# Fitting a minibinder to a helical face of a sigma-70 region 4 protein

The surface this binder covers is mostly helix near the target's N-terminus, where a strip of leucine, alanine and valine runs between charged side chains, many of them lysines. The target is a bacterial RNA polymerase sigma-70 region 4 domain-containing protein, and the 64-residue minibinder meets it chiefly with helices 3 and 4.

Target sequence: MKITRKDIANYKLLGVLLEKDRQKLTDYIEKRPSCYAGKVYGSNPQFPYEPRGFSVSGCNEYEIAQMKEWEQKCREMEIKVQEDIERLKNLTIGIDRLIADCTDLEDKMILEYVKDGKSQQQIAMEIGLDQSVVSRRIKKYVSE

Starting binder: SIITKLYKALKTTDDKKTTTDILREIAIENPELEDNVRILTTITTRYDRETVKEIIKELIRIIQ

Predicted structure:
């Protein structure tokens, strides 16, 4: 069994898309709107009877709406990340079979990195081979 | 050729419509690349020009 150059391009493309979608989600999670918990700390508004670490009052309608919007956008971004994961899973069924059938342990490692979307330079660095050797090893499994 | 169109797209990353039109031409002329173009178009519409430039450069390296 062999993979194609378009398959290798797809591993890279989808890897980048997944990475960027995850990064966008992570960055957006950090933009979580503050609720009155911060005001409680800064204002010292007499909460002697509240359990420590729990804020009780006081998100106004505007703050509640911002929190709900943030939650909805996080959900939408999570769905896109999950879609990327499923696409990558389906796309890699073929190379996973190729790896399972491969008898050379070093070639197995090289093919795992190809599946991960790594460049030949990165693979060479990780395994400790010249890039020309990595290129030649990969060519054994690539159709025209 | 695919390479020529990718270089053309690389020059137009400021204009997402022009870039996606070029990518669509690649898919029409090369139906076997429909999945590749779909993913690249998604990246192009979602992310900034620097991300798009980086991935197009990598694709050119892979294809050459």
């Amino acid at each position: 069994m062999k993979i194609t150059r378009k398959d290798i391009a797809n591993y890279k493309l989808l890897g980048v898309l997944l990475e960027k979608d995850r990064q966008k989600l992570t960055d957006y999670i950090e933009k979580r709107p503050s609720c009155y918990a911060g005001k409680v700390y800064g204002s010292n508004p007499q909460f002697p009877y509240e359990p420590r670490g729990f804020s009780v009052s006081g998100c106004n309608e505007y703050e509640i709406a911002q929190m709900k919007e943030w939650e909805q956008k996080c959900r939408e971004m999570e769905i896109k990340v999950q879609e990327d994961i499923e696409r990558l899973k389906n796309l890699t069924i073929g190379i996973d079979r190729l790896i399972a059938d491969c008898t050379d342990l070093e070639d197995k490692m090289i093919l795992e990195y190809v599946k991960d979307g790594k460049s030949q330079q990165q693979i060479a660095m990780e395994i400790g081979l010249d890039q020309s050797v990595v290129s030649r090893r990969i060519k054994k499994y690539v159709s025209e | 050729s695919i390479i020529t169109k990718l270089y053309k797209a690389l020059k137009t990353t400021d204009d997402k419509k022009t870039t996606t039109d070029i990518l669509r031409e690649i898919a029409i002329e090369n139906p076997e690349l429909e999945d590749n173009v779909r993913i690249l178009t998604t990246i192009t519409t979602r992310y900034d020009r620097e991300t798009v430039k980086e991935i197009i450069k990598e694709l050119i390296r892979i294809i050459q």

All structures and binding effects here are computed predictions, not laboratory measurements. Each variant is made from and compared with the parent, the best design so far. Residues belong to the binder unless identified as the target's.

## 1. Asp35Leu+Arg46Leu

Q: On helix 3, Asp35 grazes target Asn10, while Arg46 forms a salt bridge with target Asp21 and lies against target Lys80. What if both become leucine?

A: The pair is predicted to destabilize the complex greatly, and no reliable pose emerges. Neither substitution can be blamed individually.

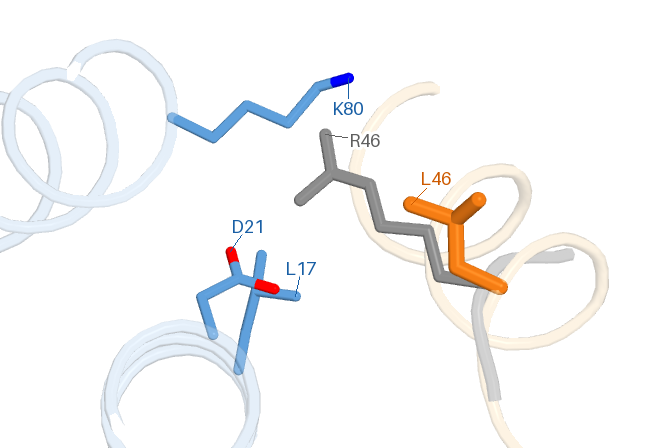
Arg46Leu overlaid on the parent's pose, with the old side chain gray, the new one orange, and target Leu17, Asp21 and Lys80 blue. In every panel, a dashed line is a polar contact in that particular model; some don't hold up in repeat predictions, and the text doesn't count them.

## 2. Arg46Lys

Q: Can lysine take over from Arg46 beside target Asp21?

A: Strong destabilization is predicted, with the binder's placement uncertain. Positive charge alone seems insufficient in this parent.

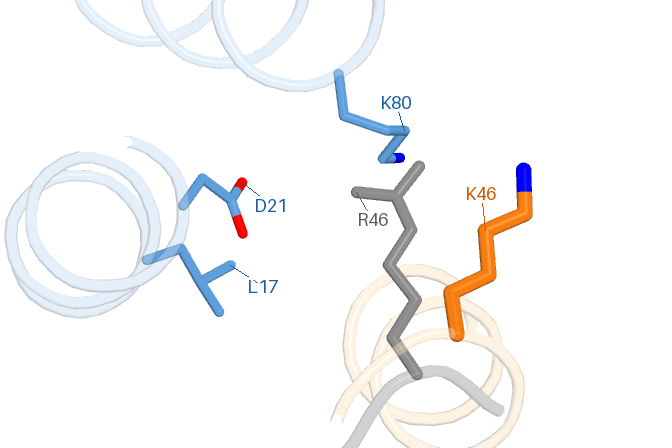
Arg46Lys with target Leu17, Asp21 and Lys80.

## 3. Leu40Phe+Thr42Ile

Q: Leu40 and Thr42 of helix 3 rest on target Leu13 and Leu17, respectively. How do larger hydrophobic residues fare?

A: They are predicted to destabilize the complex severely. Crowding is possible, but there is no dependable pose to check.

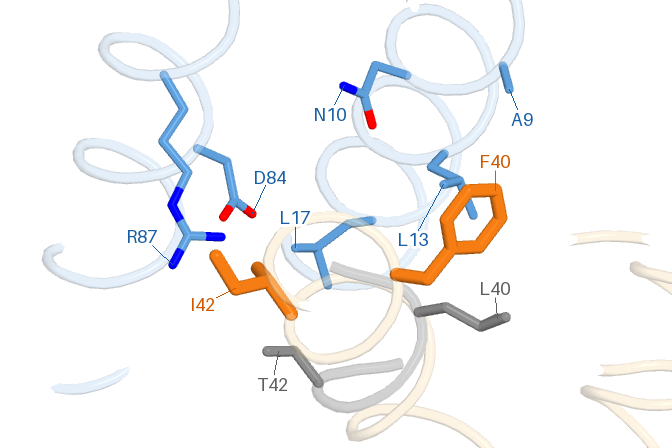
Leu40Phe+Thr42Ile overlaid on the parent's pose near target Leu13 and Leu17.

## 4. Leu40Gln+Gln64Lys

Q: Leu40 contacts target Leu13, and the terminal Gln64 brushes target Arg5. What do glutamine and lysine do here?

A: The modelled complex is heavily destabilized and loses its defined arrangement. A polar amide against leucine, or lysine near arginine, could contribute.

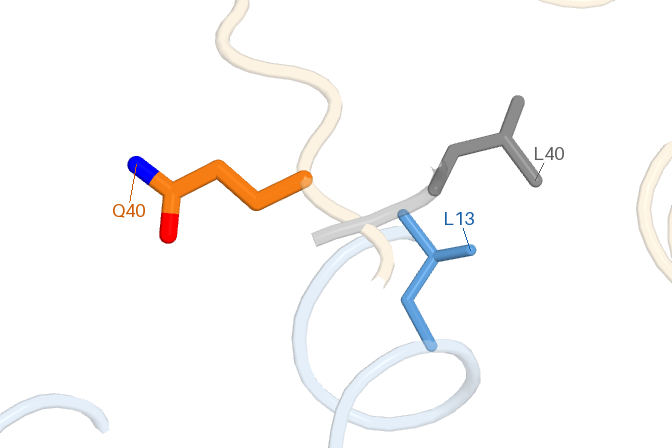
Leu40Gln overlaid on the parent's pose beside target Leu13.

## 5. Tyr47Glu

Q: Loop residue Tyr47 lies against target Lys20, Asp21 and Lys24, hydrogen bonding to the backbone of the first two and the aspartate's side chain. Does glutamate suit this spot?

A: It is predicted to destabilize the complex sharply, leaving no clear pose. Glutamate lacks the ring's packing surface and may repel target Asp21.

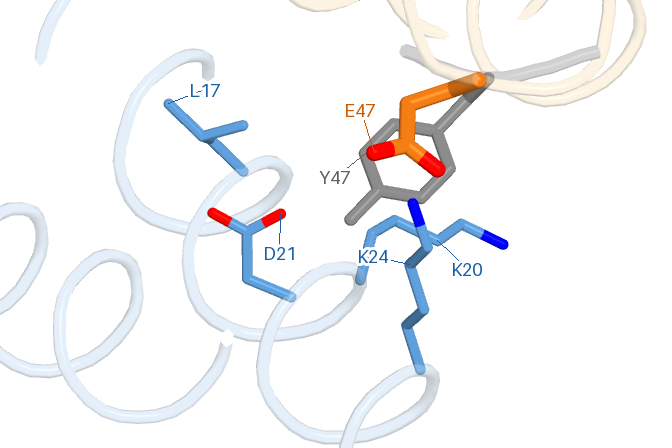
Tyr47Glu overlaid on the parent's pose near target Lys20, Asp21 and Lys24.

## 6. Leu59Trp

Q: Leu59 on helix 4 covers target Ala9 and Leu13. What happens with tryptophan?

A: The prediction is a large destabilization, without a trustworthy pose. The double ring may be too bulky for this site.

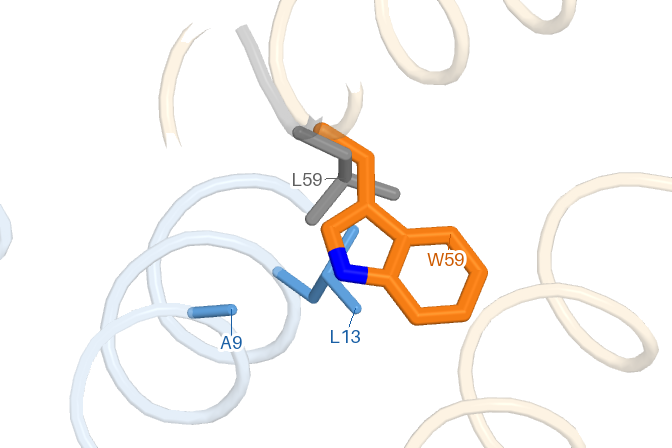
Leu59Trp with target Ala9 and Leu13.

## 7. Asp35Ala+Tyr47Phe

Q: Asp35 skims target Asn10, and Tyr47 hydrogen bonds to target Lys20 and Asp21. What if one loses its carboxylate and the other its hydroxyl?

A: The complex is predicted to be much less stable, its geometry unresolved. Lost hydroxyl bonding is plausible, although Asp35Ala may also matter.

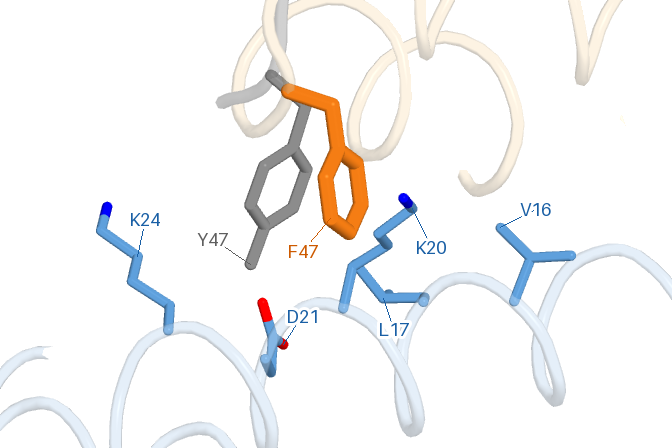
Tyr47Phe overlaid on the parent's pose near target Lys20, Asp21 and Lys24.

## 8. Tyr47Phe+Leu59Phe

Q: What if phenylalanine replaces both Tyr47, beside target Asp21, and Leu59, over target Ala9 and Leu13?

A: This is predicted to destabilize the complex, though less than the previous pair. No firm pose is available to separate the two effects.

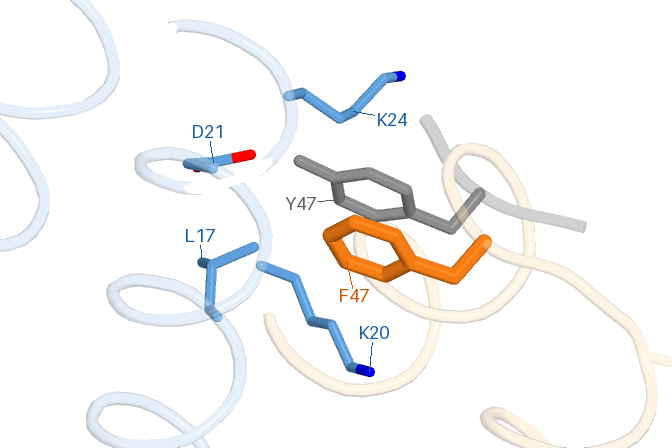
Tyr47Phe with target Leu17, Lys20, Asp21 and Lys24.

## 9. Asn36Tyr+Thr42Arg

Q: On helix 3, Asn36 hydrogen bonds to the target's Lys6 backbone and Asn10, while Thr42 touches target Leu17. How do tyrosine and arginine compare?

A: Together they strongly destabilize the predicted complex, and the docking becomes uncertain. They may disrupt the amide's bonds or place charge against leucine.

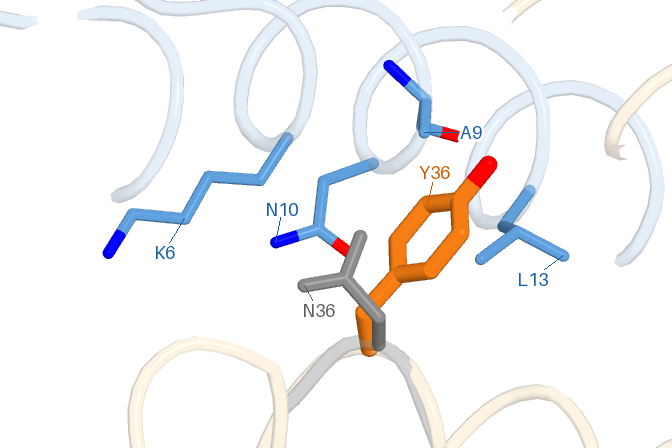
Asn36Tyr overlaid on the parent's pose near target Lys6 and Asn10.

## 10. Arg61Asn

Q: Arg61 on helix 4 has no persistent target contact. Does asparagine make a difference?

A: It is predicted to stabilize the complex, and this variant becomes the parent. Asn61 just reaches target Ser119, while Ile62 loses contact with target Ala9. Those changes explain little; removing positive charge near a lysine-rich surface may help.

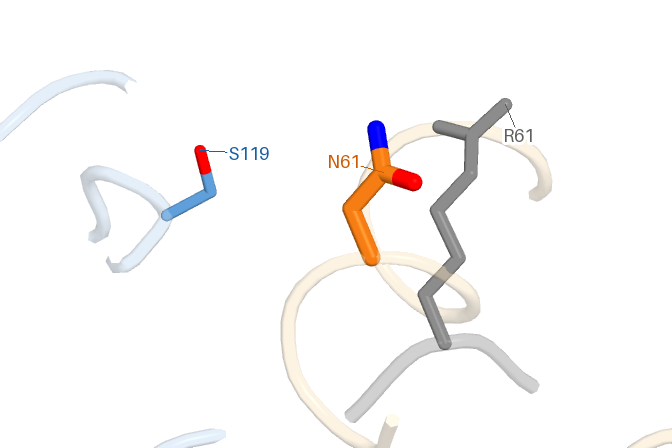
Arg61Asn with target Ser119.

## 11. Leu59Ala

Q: What comes of trimming Leu59, which spans target Ala9 and Leu13, to alanine?

A: Destabilization is predicted. Ala59 retains only target Leu13, and Ile55 and Thr51 stop packing against target Leu13 and Lys20, respectively. The lost packing apparently outweighs new contacts, including a salt bridge from Arg46 to target Glu83.

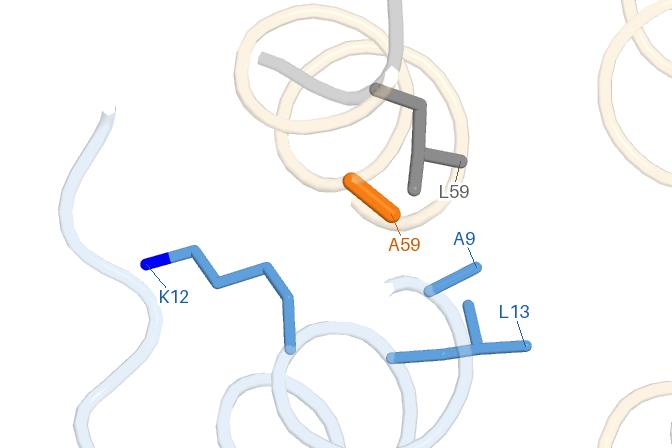
Leu59Ala with target Ala9, Lys12 and Leu13.

## 12. Asn36Glu+Ile43Thr

Q: Asn36 bonds to target Lys6 and Asn10, and Ile43, further along helix 3, covers target Leu13, Val16 and Leu17. Can glutamate and threonine serve?

A: They are predicted to destabilize the complex greatly, with no settled pose. Glutamate's inability to donate a side-chain hydrogen bond and threonine's smaller hydrophobic surface are both possible causes.

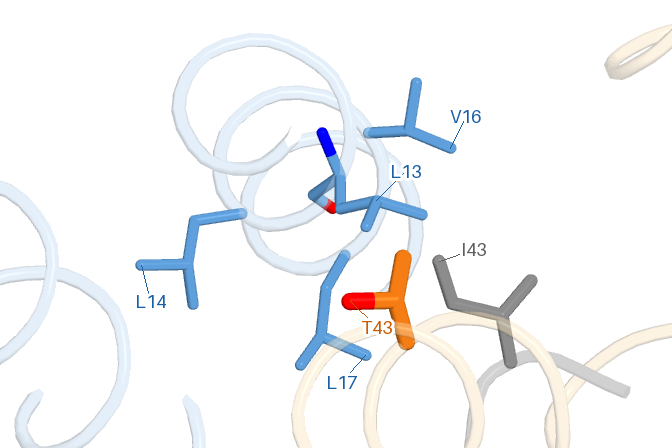
Ile43Thr overlaid on the parent's pose near target Leu13, Val16 and Leu17.

## 13. Ile39Glu+Glu58Pro

Q: Ile39 on helix 3 contacts target Leu13 and Leu14, and Glu58 on helix 4 forms a salt bridge with target Lys12. What follows from glutamate and proline?

A: Severe destabilization is predicted, and the binder cannot be placed reliably. Glutamate may bury a charge among leucines, and proline may distort the helix.

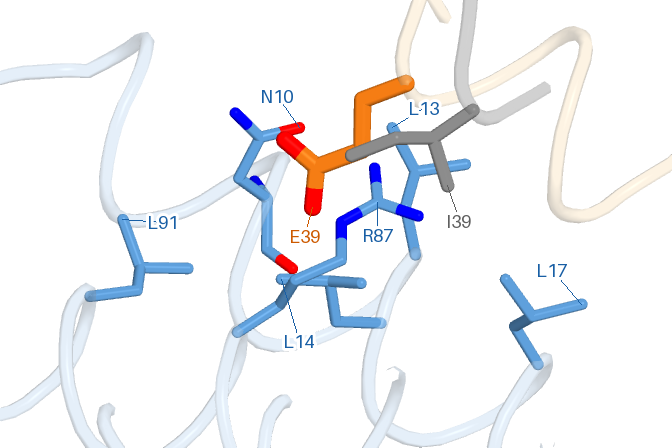
Ile39Glu overlaid on the parent's pose near target Asn10, Leu13 and Leu14.

## 14. Leu33Tyr

Q: Loop residue Leu33 leans on target Lys6. How does tyrosine do?

A: It is predicted to destabilize the complex strongly. Tyr33 keeps that contact, but Thr51 and Ile55 lose their packing with target Lys20 and Leu13. Meanwhile, Ile39, Thr42 and Arg46 gain contacts with target Asn10, Arg87 and Glu83, respectively, suggesting a shift across the surface.

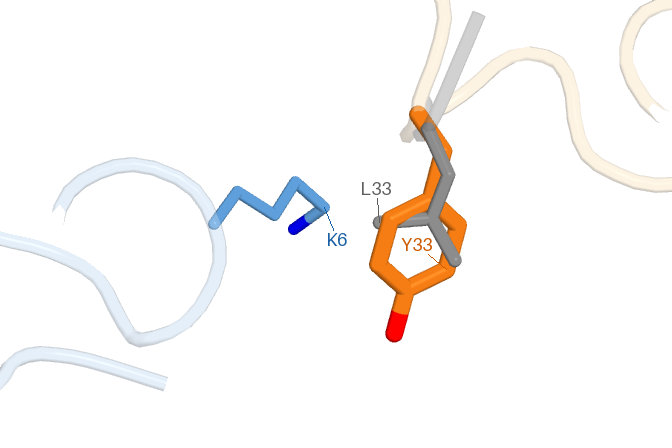
Leu33Tyr with target Lys6.

## 15. Asp35Leu+Ile63Glu

Q: Asp35 lightly touches target Asn10, as Ile63 on helix 4 does target Arg5. What if they become leucine and glutamate?

A: The computed complex is far less stable and has no clear pose. Such faint original contacts do not explain the loss.

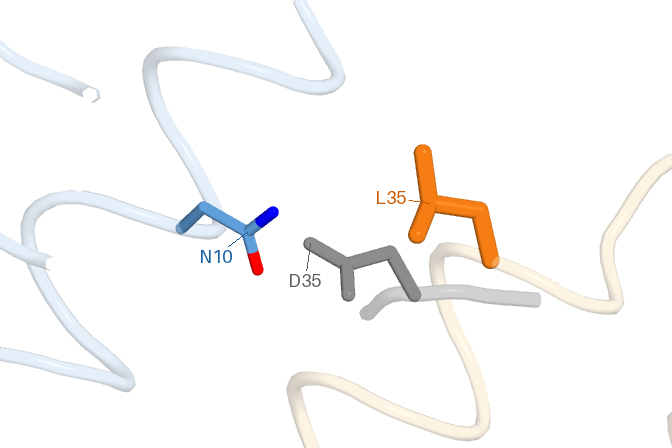
Asp35Leu overlaid on the parent's pose beside target Asn10.

## 16. Leu33Tyr+Leu59Phe

Q: Leu33 meets target Lys6, and Leu59 meets target Ala9 and Leu13. What if both turn aromatic?

A: The pair is predicted to stabilize the complex, and both substitutions carry forward. Each ring keeps its predecessor's partners. Ile62 gains target Ile8 and Ala9, and Ile39 gains target Asn10, although Glu58 loses its salt bridge and Tyr47 some packing.

Leu33Tyr alone fared much worse in this same parent, so Phe59 makes the difference when Tyr33 is present. It may fill the hydrophobic patch without tryptophan's bulk. Whether Tyr33 adds anything is unknown.

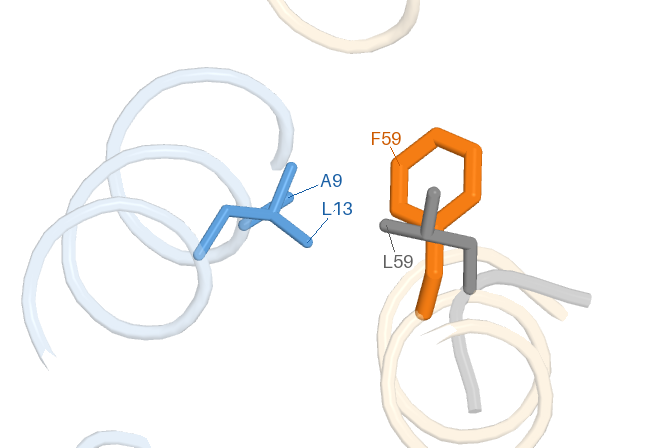
Leu59Phe with target Ala9 and Leu13.

## 17. Ile55Ala+Glu58Ile

Q: On helix 4, Ile55 contacts target Leu13 and Val16, and Glu58 lies along target Lys12. What happens with alanine and isoleucine, respectively?

A: Stabilization is predicted, making this the new parent. Ala55 only grazes target Leu13, while Ile58 rests against target Lys12. Isoleucine may suit the lysine's hydrocarbon stem, and alanine favors helices, but their contributions cannot be separated.

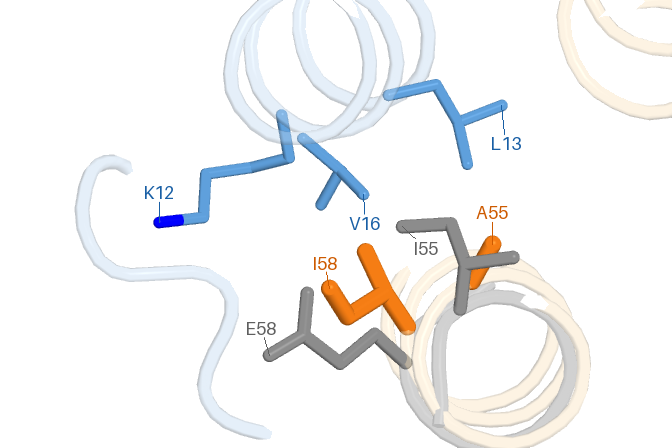
Ile55Ala+Glu58Ile with target Lys12, Leu13 and Val16.

## 18. Lys8Leu+Arg46Ile

Q: Lys8 on helix 1 has no lasting target contact, while Arg46 pairs with target Asp21 beside target Lys80. What if both become hydrophobic?

A: Predicted stability is essentially unchanged, and the parent stays. Leu8 remains off the interface, and Ile46 merely brushes target Lys24. Relief from repulsion by target Lys80 might offset the lost salt bridge. The large losses in variants 1 and 2 suggest that tolerance here depends on the replacement and the surrounding sequence.

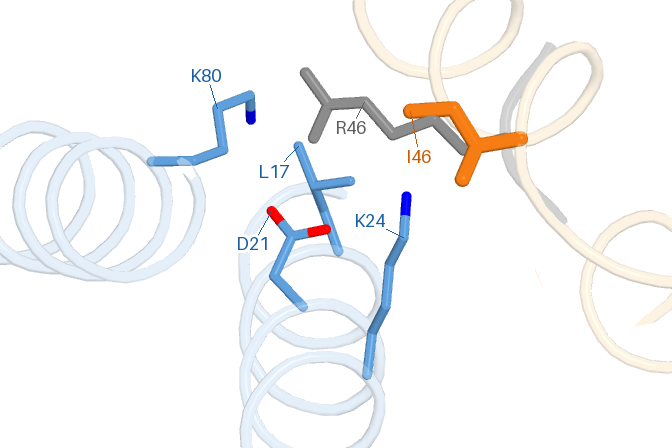
Arg46Ile with target Asp21, Lys24 and Lys80.

## 19. Tyr47Gln

Q: Tyr47 lies against target Lys20 and Lys24 and bonds to the target's backbone and Asp21 side chain. Can glutamine stand in?

A: It is predicted to destabilize the complex and is not kept. Gln47 touches target Lys20 and hydrogen bonds to target Asp21 and Lys24, but lacks tyrosine's backbone bonds. Thr51 also loses its bond to target Lys20, and Phe59 its contact with target Leu13. Tyrosine probably seats this loop better by combining a ring with a hydroxyl.

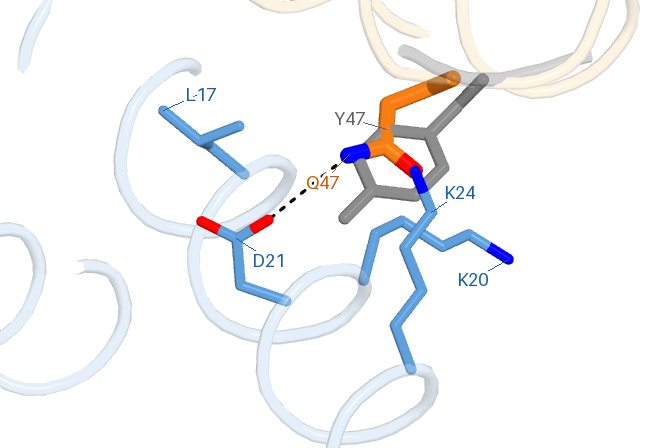
Tyr47Gln with target Lys20, Asp21 and Lys24.

## What this target wants from a binder

The best design is variant 17, carrying Leu33Tyr+Ile55Ala+Glu58Ile+Leu59Phe+Arg61Asn. Its interface is confidently modelled, and its complex is predicted to be far more stable than the starting one.

Final binder: SIITKLYKALKTTDDKKTTTDILREIAIENPEYEDNVRILTTITTRYDRETVKEAIKIFINIIQ

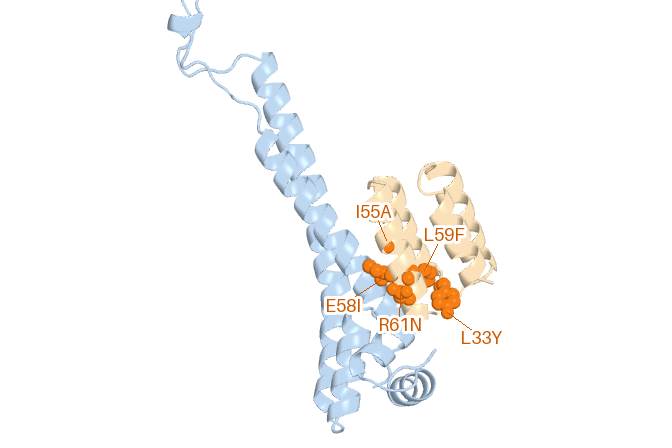
The final complex, with the target pale blue, the binder pale orange and side chains that differ from the start as orange spheres.

The predictions favor hydrophobic cover for the target's Ala9, Leu13, Leu14, Val16 and Leu17, supplied mainly by Ile39, Ile43, Phe59 and Ile62. Hydrogen bonds flank that strip, with the Asn36 amide at one end and Tyr47, where every variant replacing it fared worse, at the other. On helix 4, they favor alanine at 55 paired with isoleucine at 58, neutral asparagine at 61, and phenylalanine at 59 when Tyr33 is present.

They disfavor alanine or tryptophan at 59, and Tyr33 without Phe59. Paired substitutions also argue, less directly, against polar residues at 39, 40 and 43, larger ones at 42, proline in helix 4, and replacing Asp35. The Arg46 salt bridge may be dispensable in the final design, although even lysine was poorly tolerated there at the start, so each substitution is best judged in the sequence that will carry it.